User: A tryptophan sits on a strand near the start of this target, a RelE/ParE family toxin from a Xenorhabdus type II toxin-antitoxin system. How does this nanobody meet it?

Target: MPSIIWLRSALHDVERIHRFWKQRDTAIASRAVSVIRQGVKLLLKHPQSGRPAEGFESEYCELLIDFGDSGFMILYRYDGKQVSIINVKHQRELGY

Starting nanobody: QVQLVESGGGLVQAGDSLRLSCAASGRTSEFHPIGWFRQALGKEREFVAVILTGFDETYYTDSVKGRFTISRDNAKNTVYLQMNSLKPEDTAVYYCARDKNGLNENYPSPSVYAYWGQGTQVTVSS

Here is the predicted structure of the unmutated complex.
């Protein structure tokens, strides 16, 4: 199974998402973070389950994670040994 | 440049409490996980606790669960290890450590940490 590294940029994104939902409901904020982390753990067994990331080199993928009637998009890179989590965004956000 | 400095160690009796501090200097990210490790004489470094600040989660090795609490003070860039109900087997040099790039999911392994403090001695007498 590959190693998983959360880059600093991805950790900043997770904190930002948590803070956004905490303003609405603390339980929803906790659930959002949990869903993101559990979705990334899928990559331990299925590192290529994401779709190719448009506008990036071939090693870059996006993982889609459902959350209510919306979701999260996770930009990651898989080099055959290591999964690097680069960014996490809510589906309504522009770009990475 | 990251420098980590532990403090708060000392000689105490079994059942006592101590609070260790890990102060980070230089550029500090509030999202960098900080872990505590310990090394008893003649043993390898072992994982004690980690705070995963991006995920707001904490993890402990089994032998310290319920006795030790890791926490963070963002205003002071300091991570604490509150150690209650100390036992002679807790005697060790305690180190704090930080990953270079963020969070490695293999955080109990000392090998994934790039920056280490100099250590603080905790001695628990019976």
């Amino acid at each position: 199974m590959p190693s998983i590294i959360w880059l600093r940029s991805a950790l900043h994104d997770v904190e930002r998402i948590h803070r956004f939902w905490k303003q609405r409901d603390t339980a929803i904020a906790s659930r959002a973070v949990s869903v993101i982390r559990q979705g990334v753990k899928l990559l331990l067994k299925h590192p290529q389950s994401g779709r190719p990331a448009e506008g990036f080199e071939s090693e870059y993928c996006e993982l889609l994670i459902d959350f209510g009637d919306s979701g999260f998009m996770i930009l990651y890179r898989y080099d055959g040994k290591q999964v690097s989590i680069i960014n996490v965004k809510h589906q309504r956000e522009l770009g990475y | 440049q990251v420098q980590l400095v532990e403090s708060g160690g000392g000689l105490v009796q079994a059942g006592d409490s101590l609070r260790l501090s890990c102060a980070a200097s230089g550029r500090t990210s509030e999202f960098h996980p900080i872990g505590w490790f310990r090394q008893a004489l003649g043993k390898e470094r072992e994982f004690v606790a980690v705070i995963l600040t991006g995920f707001d989660e904490t993890y402990y090795t089994d032998s310290v669960k319920g006795r030790f609490t890791i926490s963070r003070d963002n205003a002071k860039n300091t991570v604490y290890l509150q150690m209650n109900s100390l036992k002679p087997e807790d005697t060790a040099v305690y180190y704090c450590a930080r990953d270079k790039n963020g969070l490695n999911e293999n955080y109990p392994s000392p090998s994934v940490y790039a920056y280490w403090g100099q250590g603080t001695q905790v001695t628990v007498s019976s």

Model: That is target W6, and the binder surrounds it with F55 from CDR2 and L103 and E105 from CDR3. The CDR3 backbone hydrogen-bonds to target I4, W6 and R8, while the binder's E57 and E105 form salt bridges with target R37 on a nearby helix. All structures and binding effects here are computed, with no measurements behind them. Numbering runs sequentially along each chain, not by an antibody scheme, and residues belong to the binder unless marked as the target's.

User: With the starting design as the incumbent, the best so far, what do L52P, G54S and F55L do?

Model: L52 grazes target R37, G54 grazes target V14 and E15, and F55 rests against target W6, L11, V14, V33 and R37. The step is predicted to weaken binding greatly. No reliable pose emerges. Leucine may underfill the ring's broad patch, and the other edits may distort CDR2.

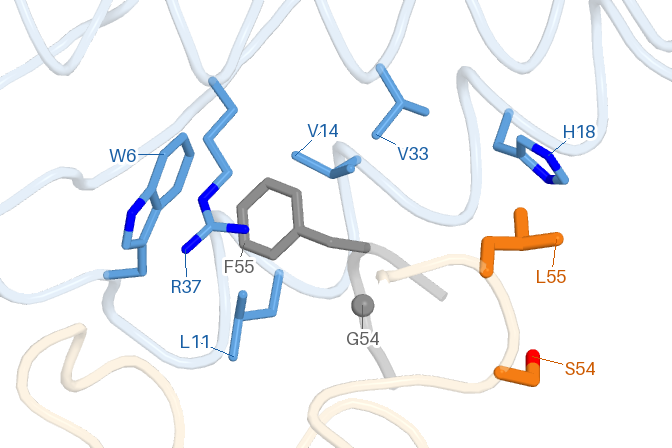
F55L and G54S overlaid on the incumbent's pose, with old side chains gray, new ones orange, and target residues including W6, V14 and R37 blue. Here and below, any dashes link polar atoms that lie close in one sampled model; a bond that most other predictions lack is treated as absent in the text.

User: What about E30L and F31V?

Model: In CDR1, E30 has no lasting contact, and F31 lies against target H12 and E15. This pair is predicted to strengthen binding and becomes the incumbent. V31 keeps both contacts and adds target L11, which F55 gives up, while L30 stays unengaged. A compact hydrophobe may fit this helix better, though removing the charge at 30 could also matter.

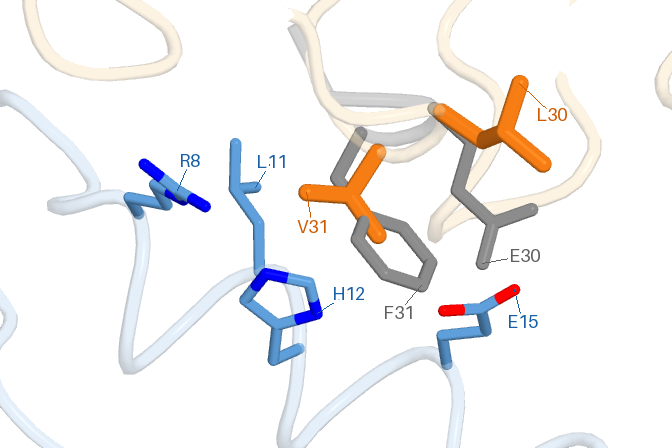
F31V and E30L beside target R8, L11, H12 and E15.

User: And H32G with E105R?

Model: H32 leans on target R8. E105, besides its backbone bond and salt bridge, touches target I4 and W6 and hydrogen-bonds to the latter. Binding is predicted to weaken sharply, and the placement becomes uncertain. Arginine would probably repel target R37, which glutamate attracts.

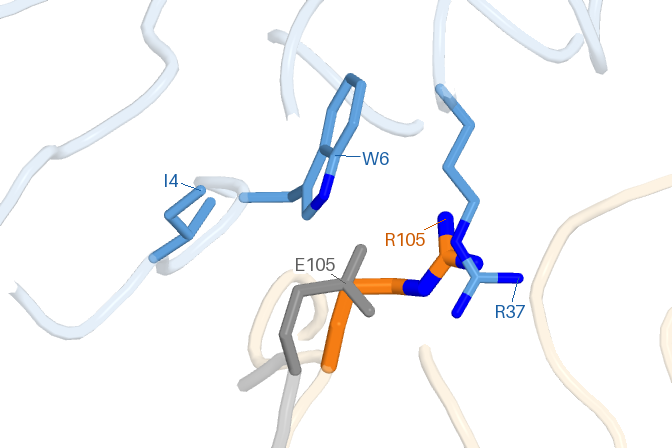
E105R overlaid on the incumbent's pose, near target I4, W6 and R37.

User: How do S29D, V31P and G102S fare?

Model: S29 brushes target R8 and H12, V31 covers target L11, H12 and E15, and G102 skims target W6, R8 and L11. Together the edits are predicted to weaken binding greatly. All three new residues make only faint contacts, and H32 comes off target R8. Proline may bend CDR1 away from the helix, and serine may crowd CDR3.

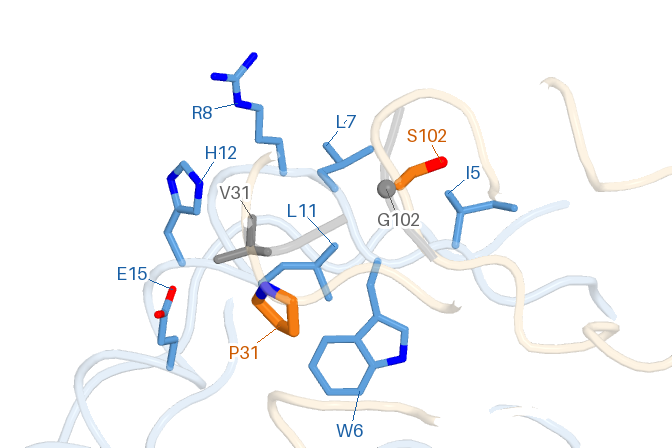
V31P and G102S with target W6, R8, L11, H12 and E15.

User: What happens with S29G, F55H and G102T?

Model: S29 and G102 touch only lightly, whereas F55 now sits on target W6, V14 and R37. The step is predicted to weaken binding severely, leaving no dependable pose. Histidine is plausibly too polar for that patch, and threonine may not fit where glycine does.

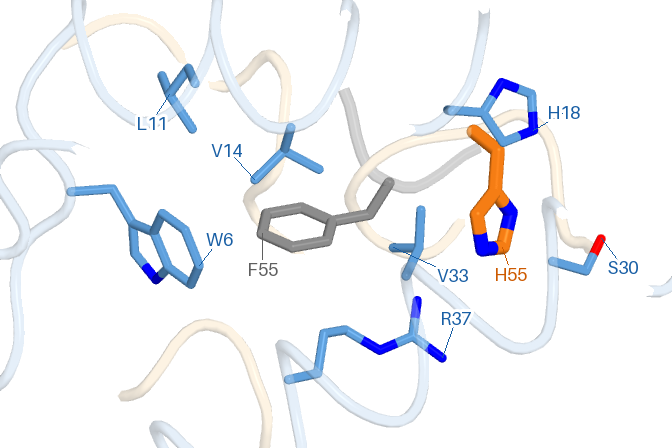
F55H among target W6, L11, V14, V33 and R37.

User: Suppose the edits are S29D, L103I and N104G.

Model: S29 is peripheral, L103 contacts target W6 and L11, and N104 contacts target I5. These edits are predicted to weaken binding substantially, and the new contacts cannot be trusted. Isoleucine's branching near the backbone and glycine's flexibility might disturb the pairing with the target strand.

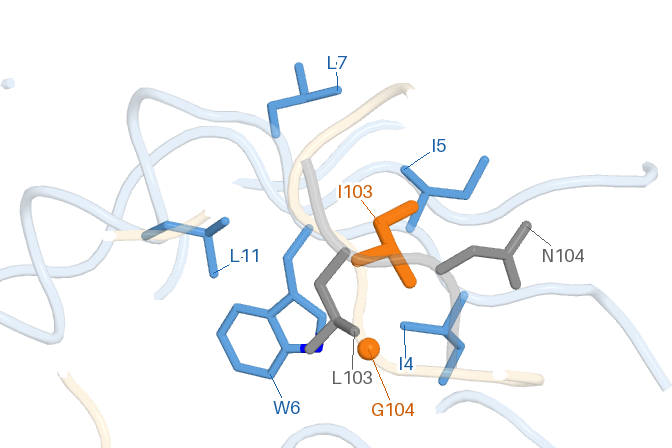
L103I and N104G overlaid on the incumbent's pose, by target I5, W6 and L11.

User: What about D56P and N101Q?

Model: D56 just reaches target H18, and N101 shares a backbone hydrogen bond with target R8. Binding is predicted to weaken greatly, with no settled pose. Glutamine could make the same backbone bond, so the contacts offer little explanation, although proline might strain CDR2.

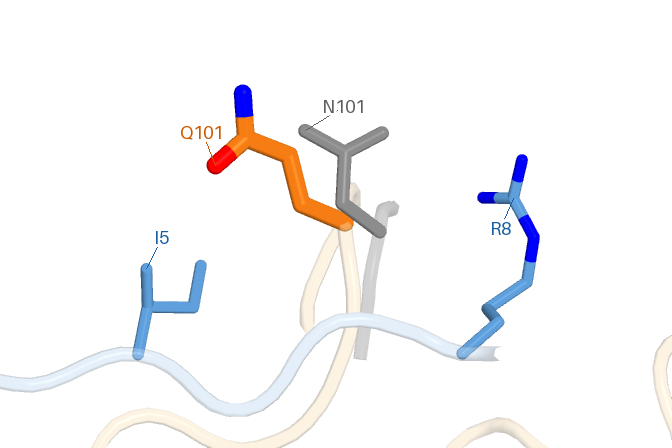
N101Q next to target I5 and R8.

User: And V31F, E105F and S111G?

Model: V31 lies on target L11, H12 and E15, E105 links target I4, W6 and R37, and S111 has no steady partner. The combination is predicted to weaken binding sharply. The binder's position is unresolved. Phenylalanine at 105 can supply neither the salt bridge nor the side-chain hydrogen bond, a likely cost.

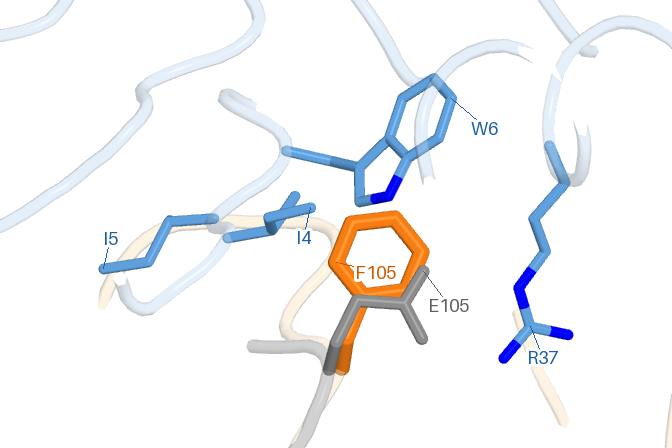
E105F overlaid on the incumbent's pose, with target I4, I5, W6 and R37.

User: How about P33Y, Y59F and Y107W?

Model: P33 grazes target L11, and Y59 hydrogen-bonds to target R37, which Y107 brushes. This step is predicted to weaken binding greatly and gives no reliable complex. The hydroxyl at 59 is gone, and two bulkier residues may disrupt how the loops fit together.

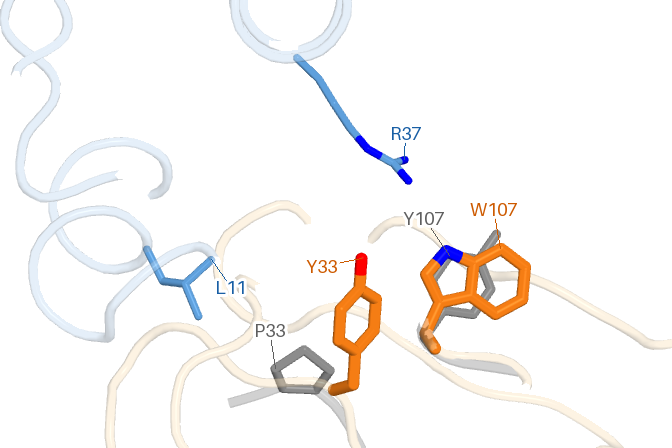
P33Y and Y107W overlaid on the incumbent's pose, near target L11 and R37.

User: What do Y59L and N101P do?

Model: Y59 bonds to target R37, and N101 to the backbone of target R8. They are predicted to weaken binding severely when replaced this way, and no pose is convincing. Proline lacks an amide hydrogen and restricts the backbone, so it may spoil the pairing.

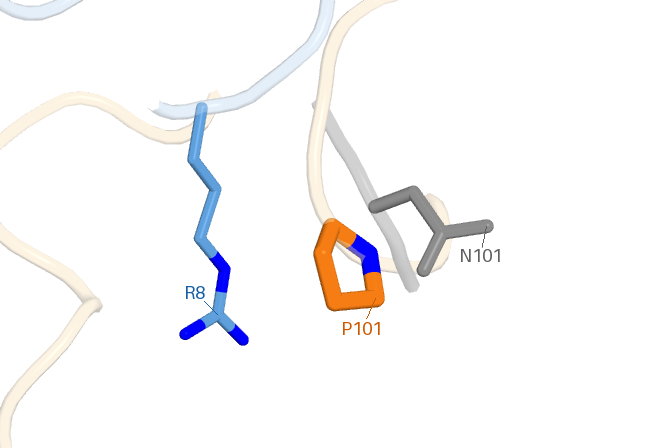
N101P beside target R8.

User: And H32E, L103F and E105M?

Model: H32 touches target R8, L103 target W6 and L11, and E105 target I4, W6 and R37. Binding is predicted to weaken by a wide margin. With the placement uncertain, one inference is that an acid near target R8 cannot make up for losing the acid at target R37.

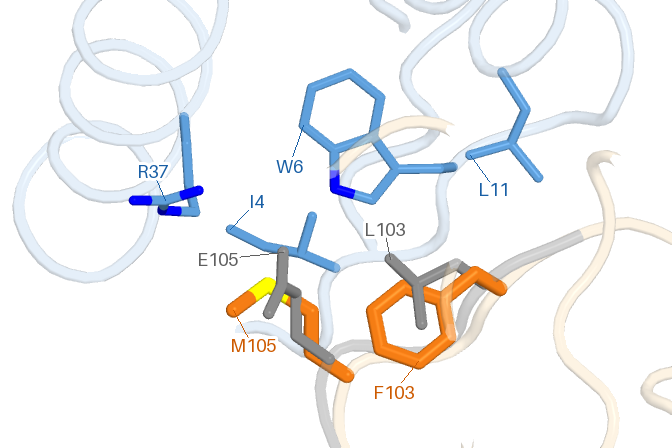
E105M and L103F with target I4, W6, L11 and R37.

User: What comes of V31F, D56G and E105Y?

Model: V31 rests on the helix around target H12, D56 skims target H18, and E105 ties target W6 to target R37. The edits are predicted to weaken binding greatly, without a trustworthy pose. Tyrosine can hydrogen-bond, but it is bulky and uncharged, probably a poor substitute for glutamate.

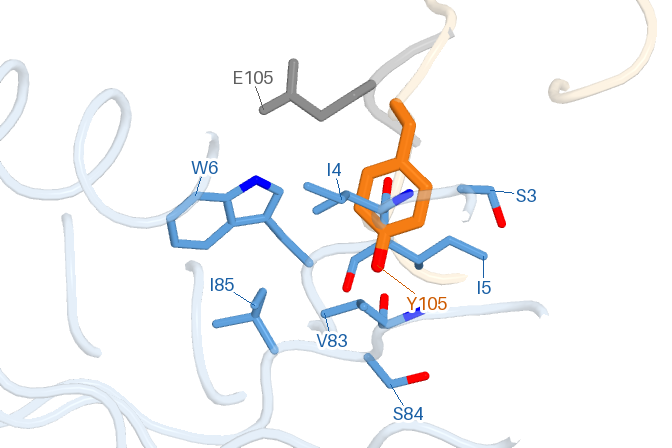
E105Y overlaid on the incumbent's pose, near target I4, W6, V83 and I85.

User: What about S29G, Y59L and L103R?

Model: S29 brushes target R8 and H12, Y59 bonds to target R37, and L103 nestles against target W6 and L11. This set is predicted to weaken binding sharply. No clear pose results. Arginine would bring charge into a hydrophobic spot between two target arginines, which may be costly.

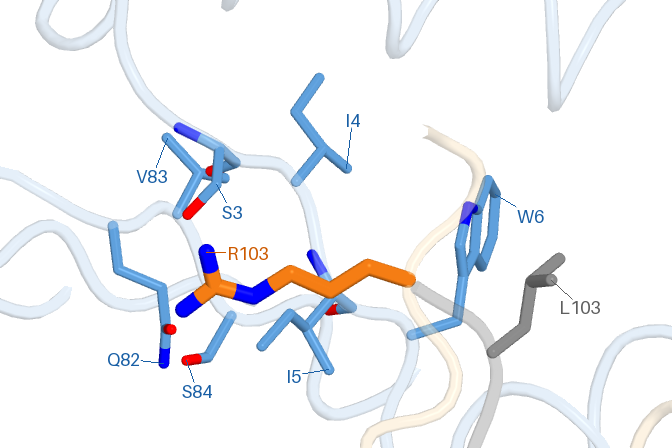
L103R overlaid on the incumbent's pose, by target I4, I5, W6 and V83.

User: And V31F, H32N and E105F?

Model: V31 and H32 cover the helix from target R8 to E15, and E105 holds target I4, W6 and R37. Binding is predicted to weaken greatly, and the arrangement is undetermined. Every replacement of E105 has fared this way, suggesting that its carboxylate matters, though each comes with other edits.

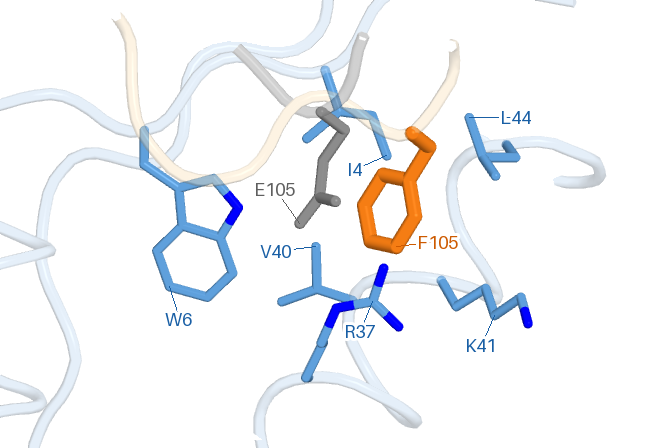
E105F among target I4, W6, R37, V40 and K41.

User: How do H32Y, Y59H and L103M fare?

Model: H32 leans on target R8, Y59 bonds to target R37, and L103 contacts target W6 and L11. The step is predicted to strengthen binding, so all three edits join the incumbent. Y32 and M103 keep their predecessors' contacts, H59 loses the hydrogen bond, and N104 leaves target I5. Meanwhile F55 regains target L11, and D56 hydrogen-bonds to target S30. A larger ring and a flexible methionine may improve the fit, and the bond from Y59 appears dispensable.

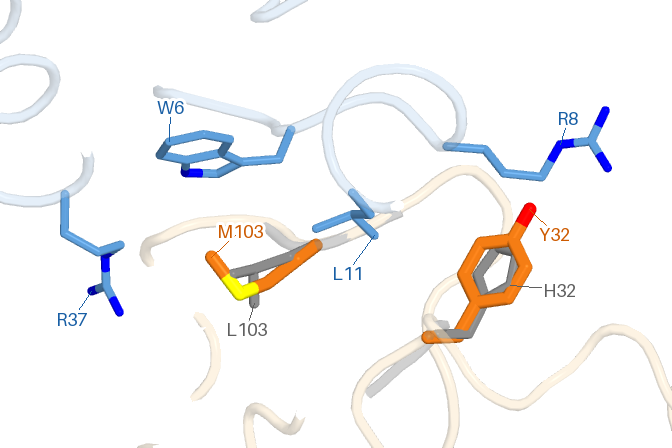
L103M and H32Y with target W6, R8, L11 and R37.

User: What about H59Y, G102A and M103L?

Model: H59 has no stable contact, G102 skims target W6, R8 and L11, and M103 lies on target W6 and L11. These edits are predicted to weaken binding greatly. Y59 finds no partner, A102 touches lightly, L103 keeps methionine's contacts, and Y32 gains a hydrogen bond to target R8. The contacts do not explain the loss.

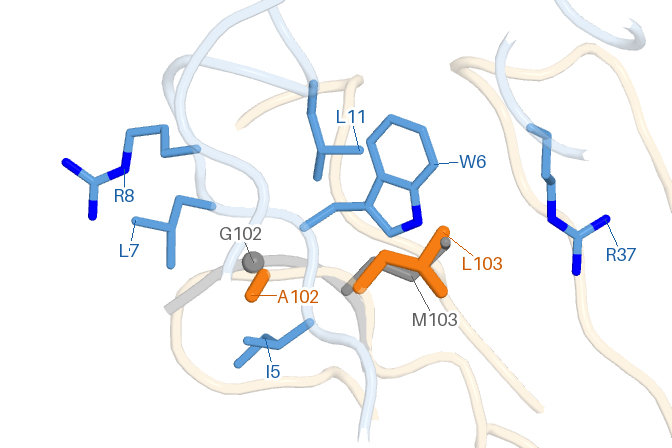
M103L and G102A near target I5, W6, L7, R8 and L11.

User: And just G102A and M103L?

Model: From the same contacts around target W6 and L11, the pair is predicted to weaken binding, though less severely. A102 again touches lightly and L103 holds its place, while Y32 gains target L11 and D56 gains target H18. The comparison suggests that H59Y is harmful in this setting. The remaining loss could reflect a backbone that needs glycine, a preference for methionine, or both.

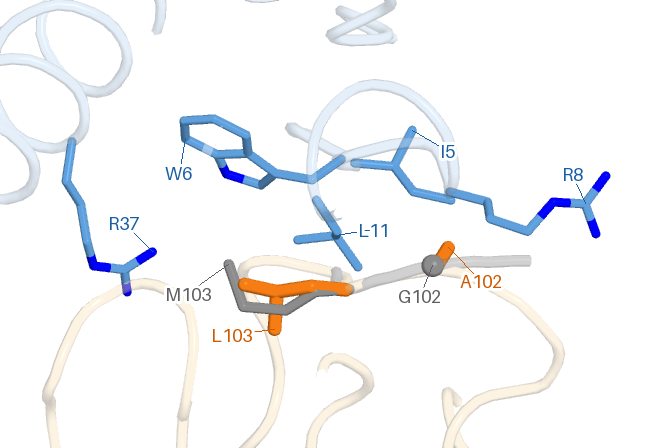
M103L and G102A beside target I5, W6, R8, L11 and R37.

User: What do V31Y, Y32Q and M103F do?

Model: V31 touches target L11, H12 and E15, Y32 target R8, and M103 target W6 and L11. Binding is predicted to stay about level, so the incumbent stands. Y31 trades target H12 for V14, Q32 moves to target L11, and F103 adds target R37. F55 swaps target L11 and V14 for V33, N101 gains a hydrogen bond to target R8, and D56 loses its bond to target S30. Gains and losses may cancel.

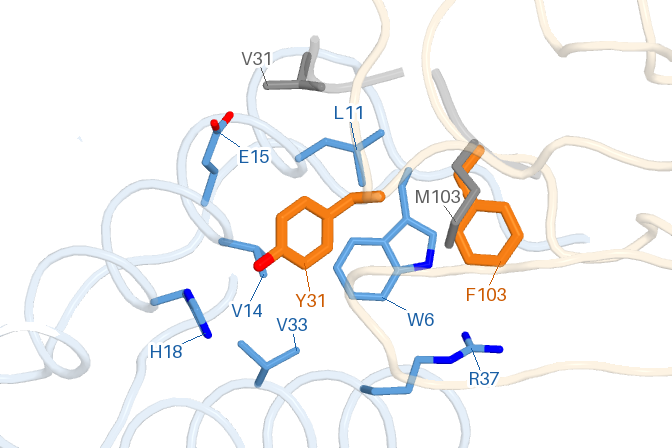
M103F and V31Y with target W6, L11, V14, E15 and R37.

User: And L30F, P33K and H59Y?

Model: L30 and H59 lack steady partners, and P33 grazes target L11. This step is predicted to strengthen binding and becomes the incumbent. The pose shifts, with F30 settling against target V14, E15, H18 and V33. K33 stays unengaged, and Y59 brushes target R37 and K41. E57 gains a salt bridge to target K41, F55 reaches target V33, and N104 returns to target I5, while V31 leaves target H12 and E15 and Y32 leaves target R8. The new ring filling a patch between the helices is a plausible cause, but it is not tested alone.

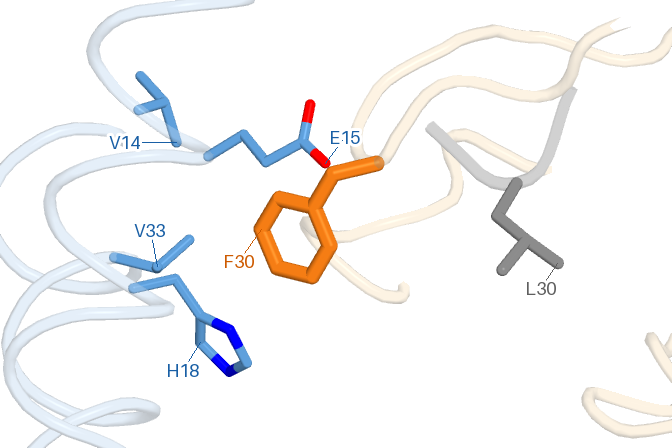
L30F with target V14, E15, H18 and V33, the old binder overlaid on the new pose.

User: Which design is best overall?

Model: This incumbent, whose net edits E30F, F31V, H32Y, P33K and L103M are predicted to strengthen binding greatly over the start, with a confidently modelled interface.

Final nanobody: QVQLVESGGGLVQAGDSLRLSCAASGRTSFVYKIGWFRQALGKEREFVAVILTGFDETYYTDSVKGRFTISRDNAKNTVYLQMNSLKPEDTAVYYCARDKNGMNENYPSPSVYAYWGQGTQVTVSS

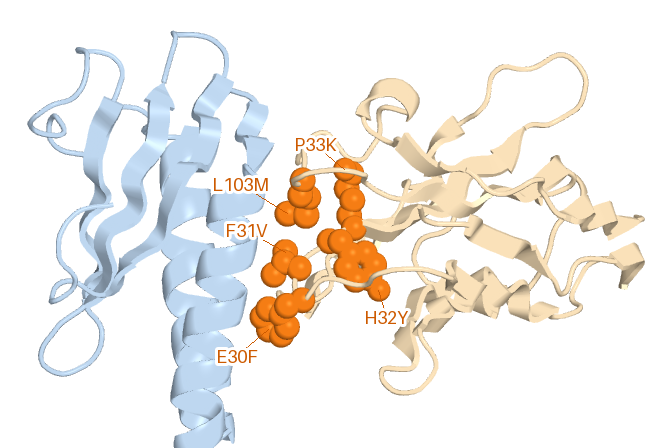
The whole final complex, with the target pale blue, the binder pale orange, and side chains that differ from the start as orange spheres.

User: So what does this target want from a binder?

Model: The predictions favor a CDR3 whose backbone pairs with the strand at target I4 and W6. Along it they favor glycine at 102, a hydrophobe such as methionine at 103, N104 against target I5, and glutamate at 105 to engage both target W6 and R37.

On the helices, they favor phenylalanine at 55 over target W6, V33 and R37, an acid at 57 for target R37 and K41, phenylalanine at 30 by target V14 and H18, and valine at 31 on target L11. Positions 32 and 59 accept more than one side chain, depending on their surroundings.

They disfavor losing the acid at 105, a smaller or more polar residue at 55, arginine at 103, a side chain at 102, and new prolines in the contacting loops. Since these edits all come in groups, each preference remains an inference.